User: The target is an iron chaperone from an unclassified Butyrivibrio, possibly just one domain of it.

Target sequence: MLNIERCPRNAYREGKCMTITDFINLQSDPKIKEILNDVYKTIREAIPDAEECISWNMPTFRKGKNIIHFAPAKKHLGIYPGPDAIEAFAGRLTDFNTSKGAIQFPYNKEIPYELIAEIAKWSYEQNAVE

Starting minibinder sequence: DEFEKRLYKIAKKNRPYFKKYVSKEQFERRIKIVIRFLKRQAKENPEYISREEILEEASIVLMAMMDYDDDEELIEVYGQ

Here is the predicted structure of the unmutated complex.
């Protein structure tokens, strides 16, 4: 029974699902669009088996459950891999603001795409469910 | 309602992580907006998102949803 393809989580707009690419294309600031495309490519490549969706109005990668989210703010890129990942990577996040479940990467500093890839891969390996 | 009470309780446990960045008044305002959004999503889209799924992810979700530089950004994303 398969299967109507369903929109995951609150991604449904105007009769169709929003994609991560749709989300990125709606951003008005071209610098933010470029960063979001680079983050998207980075995470996509790091966790090739994860599914894409919009969840909580944020770009999301999931496999059985949500693995990692990202979203732009005015002055920082937010990466939300969950608290276990932030704890595991704490020694490499000392230059960035973190909370229990959030990492802030300011746009006025170099964004560490390789670190983001490692975090995404780690979170996938810990959390993915078939 | 019990769902709203549980979300407020989870959000308030996370207050210490935010107090460097937002005042208590801003925190309370942001939490109200986010909880209202989550209640609407669970009511209007139950086949895509349930109250149980929200509560399971609440500590991550609430932190991520409130992670903005000012209240206007949060209102644009989650406000009506």
């Amino acid at each position: 029974m398969l299967n109507i393809e369903r929109c995951p989580r609150n991604a449904y707009r105007e009769g169709k699902c929003m994609t991560i690419t749709d989300f990125i294309n709606l951003q008005s600031d071209p610098k933010i669009k470029e960063i979001l495309n680079d983050v998207y490519k980075t995470i996509r490549e790091a966790i090739p088996d994860a599914e894409e969706c919009i969840s909580w109005n944020m770009p999301t990668f999931r496999k059985g459950k949500n693995i990692i989210h990202f979203a732009p703010a005015k002055k920082h890129l937010g990466i939300y891999p969950g608290p276990d990942a932030i704890e595991a990577f704490a020694g490499r996040l000392t230059d960035f603001n973190t909370s229990k479940g959030a990492i802030q990467f300011p746009y006025n500093k170099e964004i560490p795409y390789e670190l983001i890839a490692e975090i995404a891969k780690w979170s996938y390996e810990q959390n993915a469910v078939e | 309602d019990e769902f709203e009470k549980r979300l407020y309780k989870i959000a308030k446990k996370n207050r210490p992580y935010f107090k460097k960045y937002v005042s208590k008044e801003q925190f309370e305002r942001r939490i109200k907006i986010v909880i209202r959004f989550l209640k609407r999503q669970a009511k209007e889209n139950p086949e895509y998102i349930s109250r149980e799924e929200i509560l399971e992810e609440a500590s991550i979700v609430l932190m991520a949803m409130m992670d903005y530089d000012d209240d206007e950004e949060l209102i644009e994303v989650y406000g009506q």

Reply: All structures and binding outcomes here are computed predictions, not measurements.

User: The first step makes Ala64→Gly and Glu72→Ile in the binder. Ala64, in helix 3, rests against target Met58 and Tyr80, while Glu72 grazes target Lys74. What does this do to the strength of the complex?

Reply: It is predicted to weaken it greatly. Gly64 hardly reaches either partner, and Ile72 has no lasting contact. Losing the methyl group probably leaves a gap, and glycine may loosen the helix, though the mutations aren't tested separately.

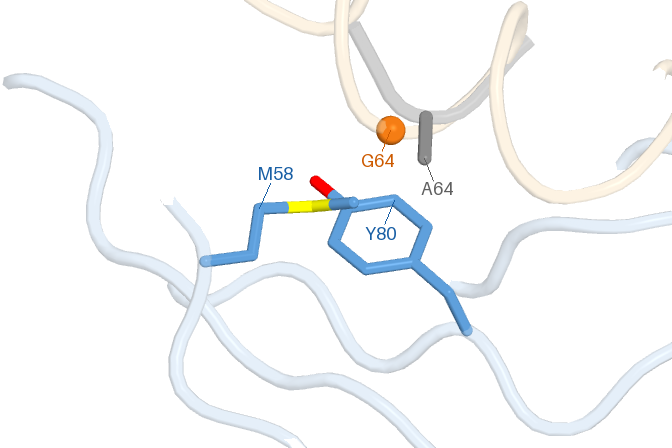
Ala64→Gly beside target Met58 and Tyr80, with the old side chain gray, the new one orange and target residues blue. The close-ups each come from a single predicted structure, whose polar contacts are dashed; the text counts only contacts that most of the models share.

User: Next come Glu47→Gly, Glu53→Gln, Asp67→Asn and Tyr68→Lys. On the target, Glu47 holds nothing, Glu53 pairs with Arg9, Asp67 hydrogen-bonds to His76, Tyr80 and Gln104, and Tyr68 lies against Ala73. Is this a stronger or weaker binder than the starting design?

Reply: Weaker, by prediction. The salt bridge disappears, Asn67 lets go of target His76, and Lys68 trades its packing for a hydrogen bond to the target's Pro72 backbone. Several losses could contribute.

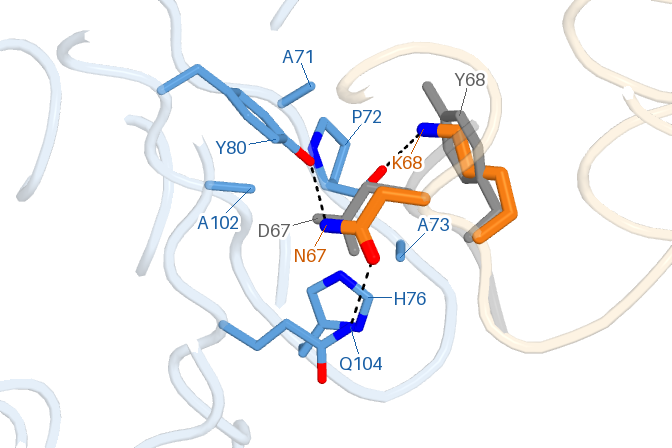
Asp67→Asn and Tyr68→Lys near target Pro72, Ala73, His76, Tyr80 and Gln104.

User: Take Tyr48→Phe, Val61→Phe, Ala64→Glu and Asp69→Glu. Besides Ala64's packing, Tyr48 meets target Arg6 and Arg9, Val61 touches target Trp56, and Asp69 hydrogen-bonds to target His76 and the Lys74 and Lys75 backbone. Is the binder stickier?

Reply: No, it is modelled as far less sticky. No reliable bound arrangement emerges, so there are no new contacts to read. Larger side chains at 61 and 64 may crowd the interface.

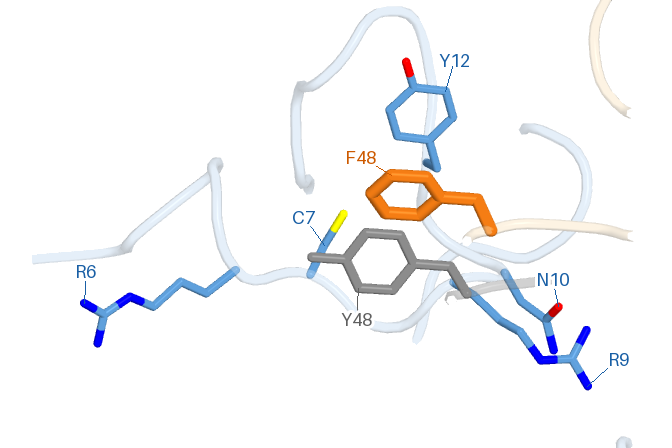
Tyr48→Phe near target Arg6, Arg9 and Tyr12.

User: Now Ala64→Ile, Asp67→Leu, Glu73→Asp and Tyr78→Leu. Ala64 and Asp67 both touch target Tyr80, Glu73 contacts target Ala73 and Lys74, and Tyr78 contacts target Trp56 and Asn57. Say whether these raise binding.

Reply: They don't; predicted binding falls steeply, and the binder's placement is uncertain. Leucine's side chain cannot make Asp67's hydrogen bonds, which is one plausible cause among several.

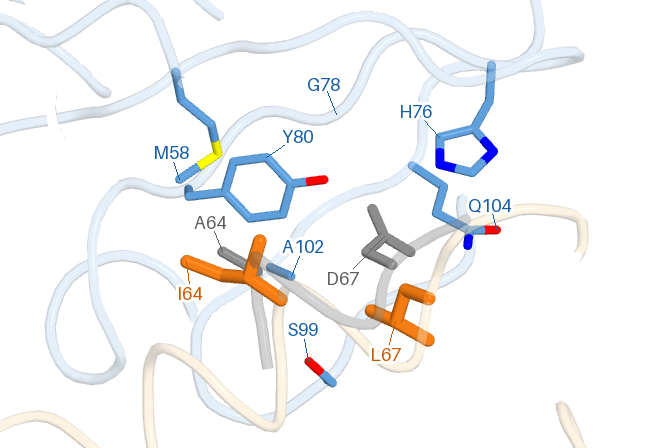
Asp67→Leu and Ala64→Ile near target Met58, His76, Tyr80 and Gln104.

User: Gln41→His changes a residue with no regular partner, and Val61→Ala one that leans on target Trp56. Do they undermine what the current lead, still the starting design, does well?

Reply: No, the variant keeps pace in the predictions, though it isn't adopted. His41 brushes target Asn10, and Ala61 still meets target Trp56, suggesting that a small side chain suffices there.

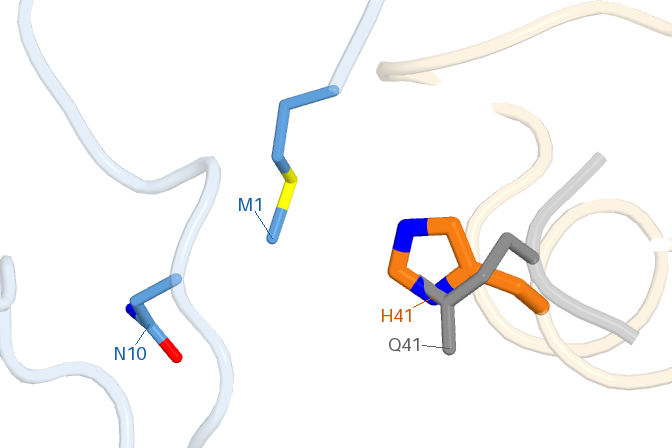
Gln41→His near target Met1 and Asn10.

User: Consider Gln41→Thr, Glu57→Leu, Met65→Ser and Asp69→Phe. Gln41 is free, Glu57 hydrogen-bonds to target Trp56 and Asn66, Met65 lies against that tryptophan, and Asp69 grips the target's Lys74–His76 stretch. What happens to the complex?

Reply: It is predicted to weaken sharply, with no trustworthy docking. Putting hydrophobic residues in place of hydrogen-bonding carboxylates is a likely cost, as is shrinking Met65.

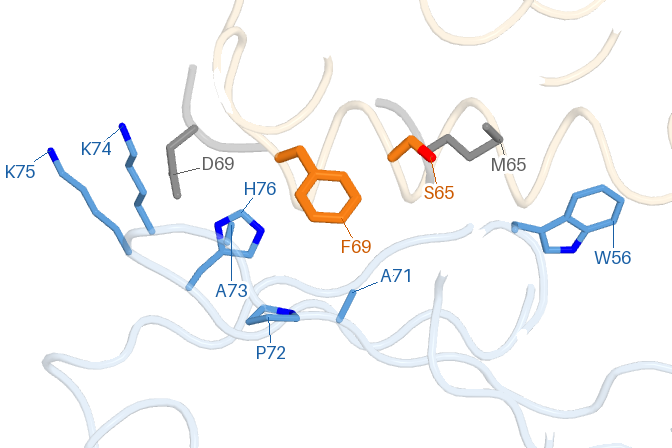
Asp69→Phe and Met65→Ser, overlaid on the earlier design's pose, near target Trp56, Lys74, Lys75 and His76.

User: Tyr21→Asn and Phe37→Gly replace rings that touch target Asn97 and Asn57, respectively. Stronger or weaker than the current lead?

Reply: Much weaker in the model, which cannot place the binder with confidence. Glycine may destabilize helix 2 as well as remove packing surface, but its share of the loss is unknown.

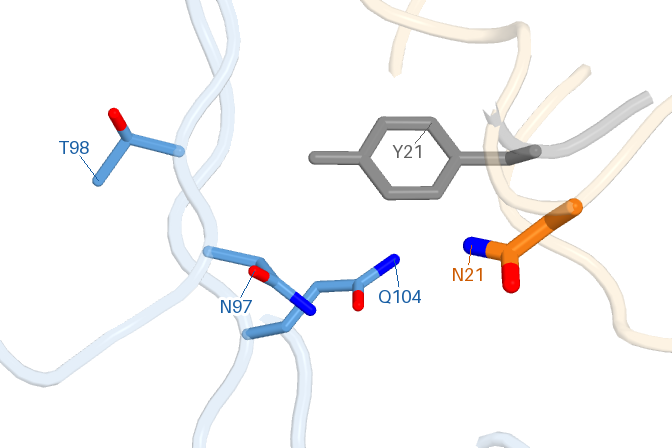
Tyr21→Asn near target Asn97, Thr98 and Gln104.

User: What about Tyr48→Leu and Asp69→Tyr? Both are loop positions, with Tyr48 against target Arg6 and Arg9, and Asp69 against target Lys74 through His76. Do they make it stickier?

Reply: No, it is expected to be much less sticky. The binder shifts, leaving Leu48 skimming target Ile4 and Tyr69 hydrogen-bonded to target Asn57. A bulky ring probably cannot fit where aspartate anchors the loop.

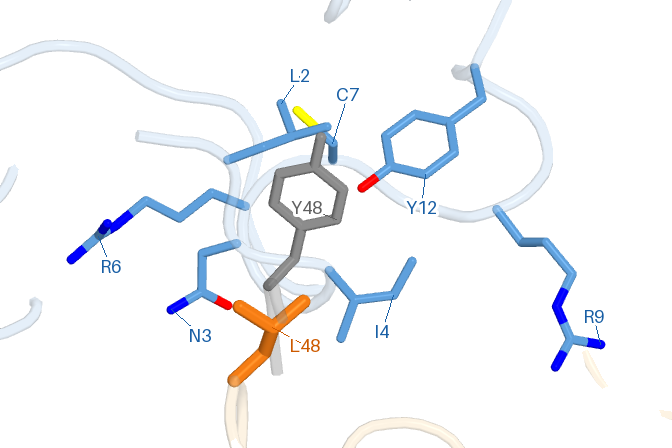
Tyr48→Leu near target Ile4, Arg6, Arg9 and Tyr12.

User: This step combines Tyr21→Arg, Phe37→Tyr, Glu53→Gln and Ile60→Gln. The old residues touch, in order, target Asn97, Asn57, Arg9, and Gly82 with Pro83. Say whether binding rises.

Reply: It does in the predictions, and this becomes the current lead, with all four mutations carried forward. On the target, Arg21 only grazes Gln104, Tyr37 Asn10 and Asn57, and Gln60 Pro83, while Gln53 has no stable partner. These contacts don't explain the gain, but the salt bridge to target Arg9 appears dispensable.

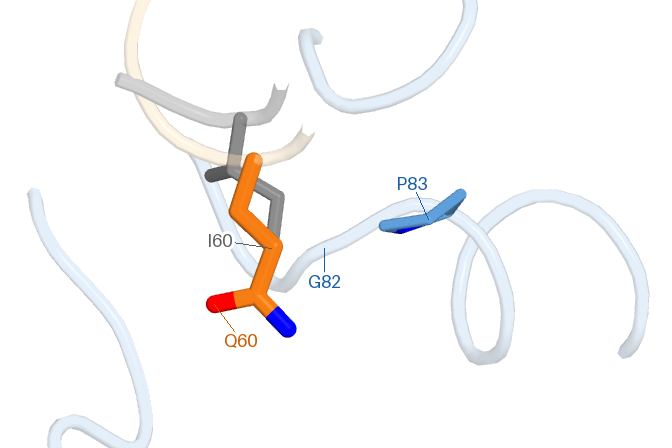
Ile60→Gln beside target Gly82 and Pro83.

User: Next are Tyr17→Arg, Glu44→Phe, Ala64→Lys and Glu73→Gln. On the target, Tyr17 covers Ser99 and Lys100, Glu44 is unengaged, Ala64 meets Met58 and Tyr80, and Glu73 meets Ala73 and Lys74. Does this undermine the current lead?

Reply: Yes, predicted binding suffers badly. Arg17 keeps only faint contact, Phe44 skims target Arg9, and Gln73 stays engaged. Lys64 reaches further, to target Trp56 and His69, while binder Glu57 loses that tryptophan. A long, charged side chain may disrupt a spot suited to alanine.

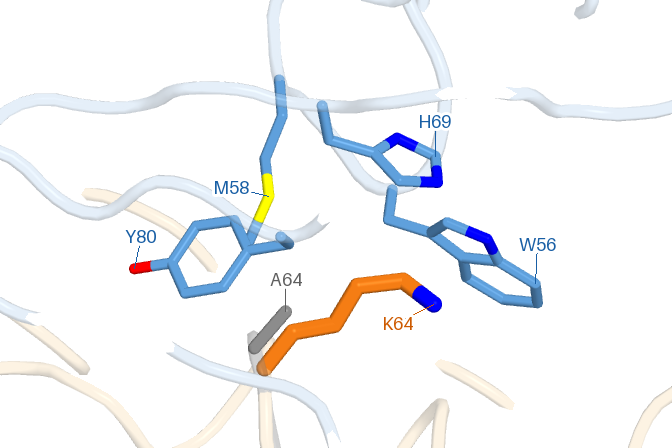
Ala64→Lys among target Trp56, Met58, His69 and Tyr80.

User: Now Tyr48→Ile and Asp67→Asn. In the current lead, Tyr48 lightly brushes the target between Ile4 and Tyr12, and Asp67 bonds to target His76, Tyr80 and Gln104. What is the effect on the complex?

Reply: It is computed to be weaker. Ile48 settles on target Pro8. Asn67 keeps its bonds to target Tyr80 and Gln104 but holds His76 through a backbone hydrogen bond instead. Both Asn67 variants fall behind, hinting that the charge matters.

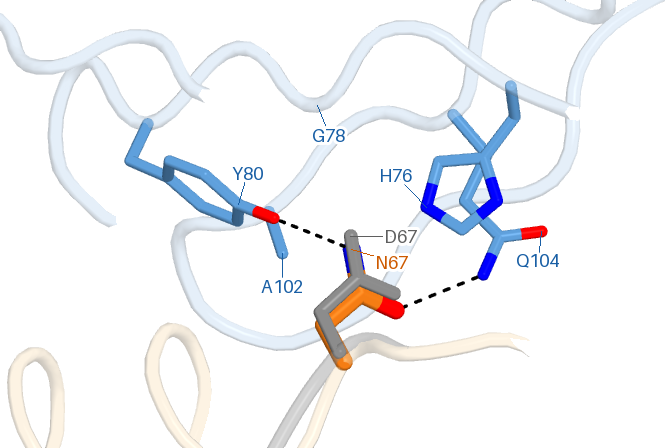
Asp67→Asn near target His76, Tyr80 and Gln104.

User: At the same positions, with the same starting contacts, take Tyr48→Phe and Asp67→Pro. Is that stronger or weaker?

Reply: Far weaker, the predictions say. Phe48 lies against target Arg9, and Pro67 is left with a backbone hydrogen bond to target Gln104. Losing the carboxylate's network is a likely reason, and proline may also reshape the loop.

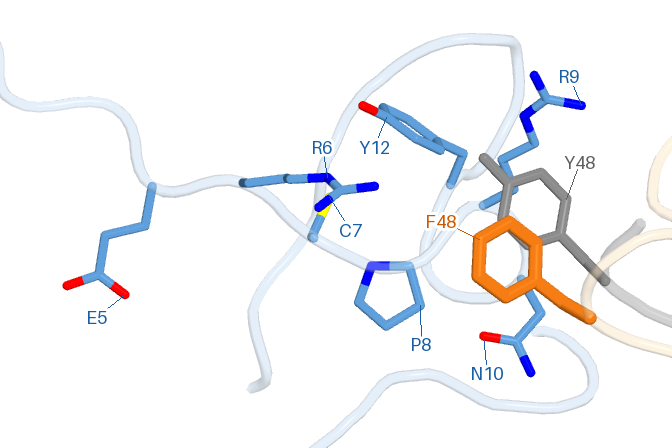
Tyr48→Phe near target Arg6, Pro8, Arg9 and Tyr12.

User: Here the loosely placed Tyr48→Ile accompanies Met63→Lys, where the methionine rests on target Ser99. Is the binder stickier?

Reply: No, it is predicted to be far less sticky. Ile48 meets target Tyr12, and Lys63 hydrogen-bonds to target Ser99 and the Lys100 backbone. However, binder Tyr17 slips off that lysine, and Asp67 loses its side-chain bond to target His76. Positive charge near target Lys100 may be unwelcome despite the new bonds.

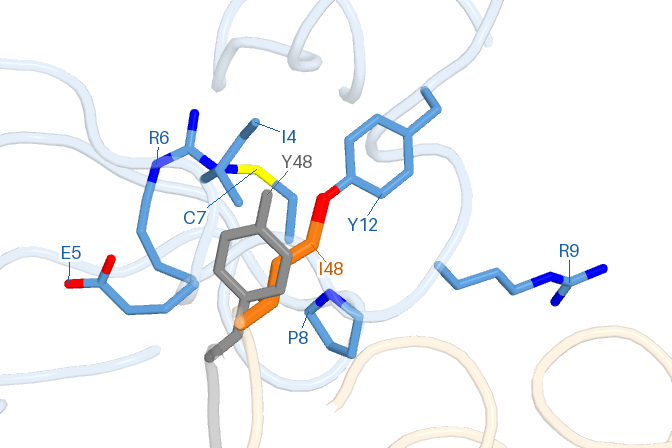
Tyr48→Ile near target Arg6, Pro8, Arg9 and Tyr12.

User: Take Arg21→Gln, Tyr37→Phe, Asp69→Glu and Glu73→Leu. Arg21 grazes target Gln104, Tyr37 grazes target Asn10 and Asn57, and both acids hydrogen-bond to the target's Lys74 backbone. Say whether these raise binding.

Reply: They don't; modelled binding drops a long way, and the binder moves. Gln21 brushes target Asn97, Phe37 and Leu73 lose touch, and Glu69 leans on target Lys74 without aspartate's hydrogen bonds. Length, and not just charge, seems to matter at 69.

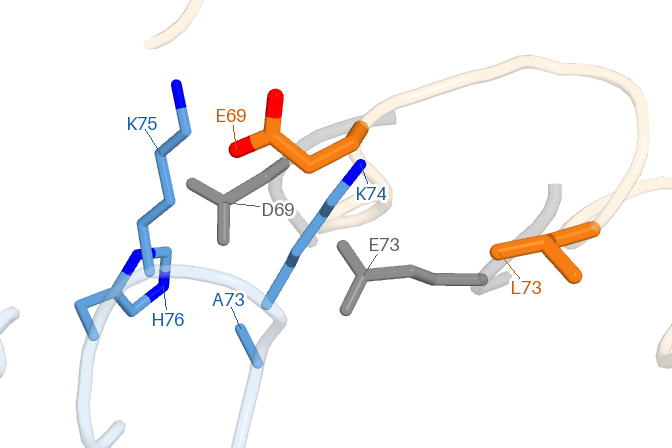
Asp69→Glu and Glu73→Leu beside target Ala73, Lys74, Lys75 and His76.

User: Glu44→Lys changes an unengaged residue, and Glu73→His one that holds target Ala73 and Lys74. Do they undermine the current lead?

Reply: Yes, predicted binding declines. Lys44 finds no partner, and His73 retains only target Ala73. Losing the hold on target Lys74 may be responsible, as may removing acids that face a basic surface.

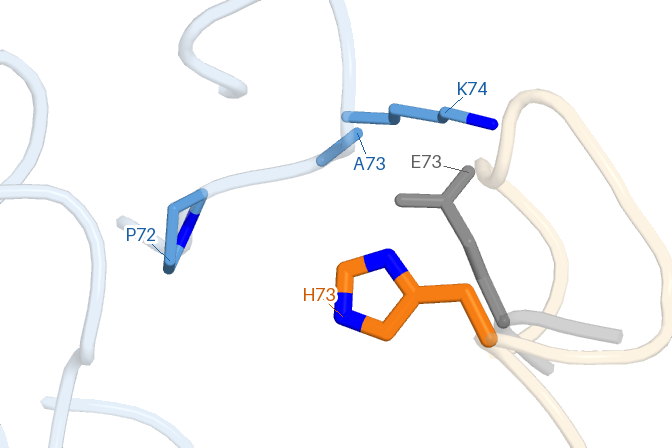
Glu73→His near target Pro72, Ala73 and Lys74.

User: Next are Leu38→Phe, Asp70→Asn, Glu73→Asp and Val77→Glu. On the target, Leu38 touches Trp56, Asp70 forms a salt bridge with Lys74, Glu73 also holds Lys74, and Val77 meets Asn57. What do they do to the complex?

Reply: They are expected to weaken it severely. Phe38 and Glu77 keep their partners, but Asn70 and Asp73 both disengage from target Lys74. That suggests a need for charge at 70 and reach at 73.

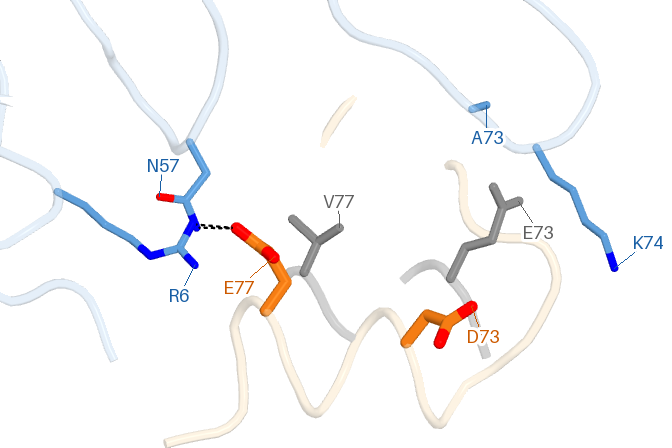
Val77→Glu and Glu73→Asp near target Asn57, Ala73 and Lys74.

User: Consider Arg21→Lys and Asp69→Asn. Arg21 just reaches target Gln104, and Asp69 bonds to target His76 and the backbone before it. Stronger or weaker?

Reply: Much weaker, as computed. Lys21 remains peripheral, while Asn69 keeps the backbone bonds but loses target His76. Asparagine is about the same size as aspartate, so the missing charge is the likelier cause.

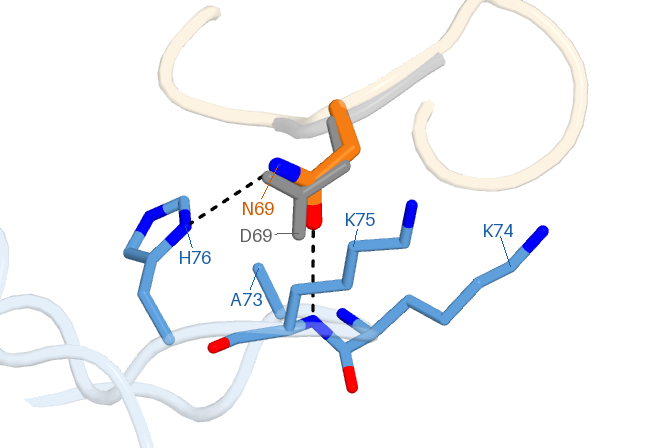
Asp69→Asn beside target Lys74, Lys75 and His76.

User: Now Tyr37→Trp and Met63→Glu. Tyr37 skims target Asn10 and Asn57, and Met63 sits against target Ser99. Do these make the binder stickier?

Reply: Yes, it is predicted to be stickier, and both carry forward in the new lead. Trp37 presses against target Asn10, Trp56 and Asn57. Glu63 hydrogen-bonds to target Ser99 and the Gly101 backbone and touches Ala102. The larger ring probably fills space, and an acid may suit the loop bearing target Lys100, though neither mutation can claim the gain alone.

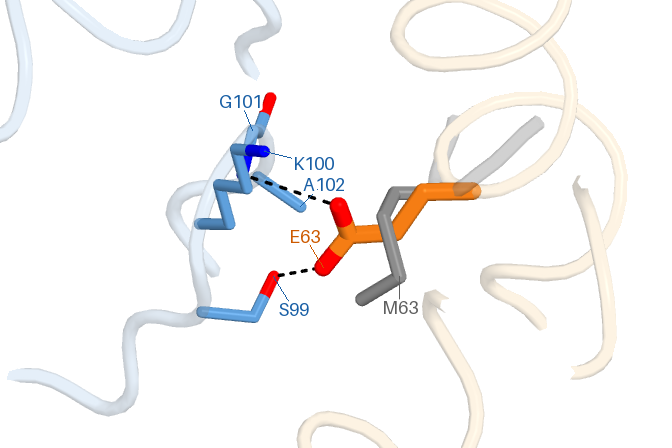
Met63→Glu beside target Ser99, Lys100, Gly101 and Ala102.

User: Met65→Leu alters a contact with target Trp56, and Asp70→Ser a salt bridge with target Lys74. Does the pair undermine the current lead?

Reply: Yes, modelled binding is lower. Leu65 still touches target Trp56, but binder Trp37 no longer does, and Ser70 has no partner. Either the lost salt bridge or the disturbed packing could explain it.

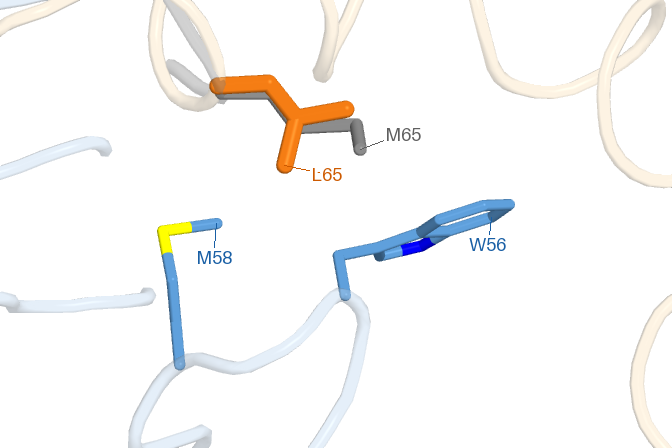
Met65→Leu beside target Trp56 and Met58.

User: Which design comes out best, and what does this target want?

Reply: The best predicted binder differs from the start by Tyr21→Arg, Phe37→Trp, Glu53→Gln, Ile60→Gln and Met63→Glu, and its interface is modelled with confidence.

Final sequence: DEFEKRLYKIAKKNRPYFKKRVSKEQFERRIKIVIRWLKRQAKENPEYISREQILEEASQVLEAMMDYDDDEELIEVYGQ

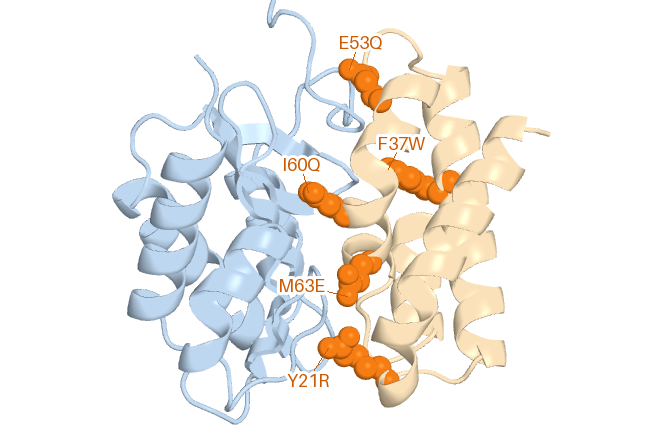
The final complex, with the target pale blue, the binder pale orange and side chains that differ from the start as orange spheres.

Because every step combines mutations, preferences at single positions are inferences. The predictions favor a hydrophobic cradle for target Trp56, built from binder Trp37, Leu38, Ile49, Ile54, Val61 and Met65, with hydrogen bonds from Glu57 and Tyr78. Alanine appears acceptable at 61 and preferred at 64, against target Met58 and Tyr80.

They also favor precisely sized acids on the binder: Asp67 for target His76, Tyr80 and Gln104, Asp69 for target His76 and the adjoining backbone, and Asp70 and Glu73 for target Lys74. Binder Glu63 and Tyr17 suit the target's Ser99 loop, and tyrosine is the safest choice at 48.

The changes to avoid, by these predictions, are neutralizing or resizing the acids at 67, 69, 70 and 73, putting glycine at 37 or 64, adding bulk at 64, and placing lysine at 63.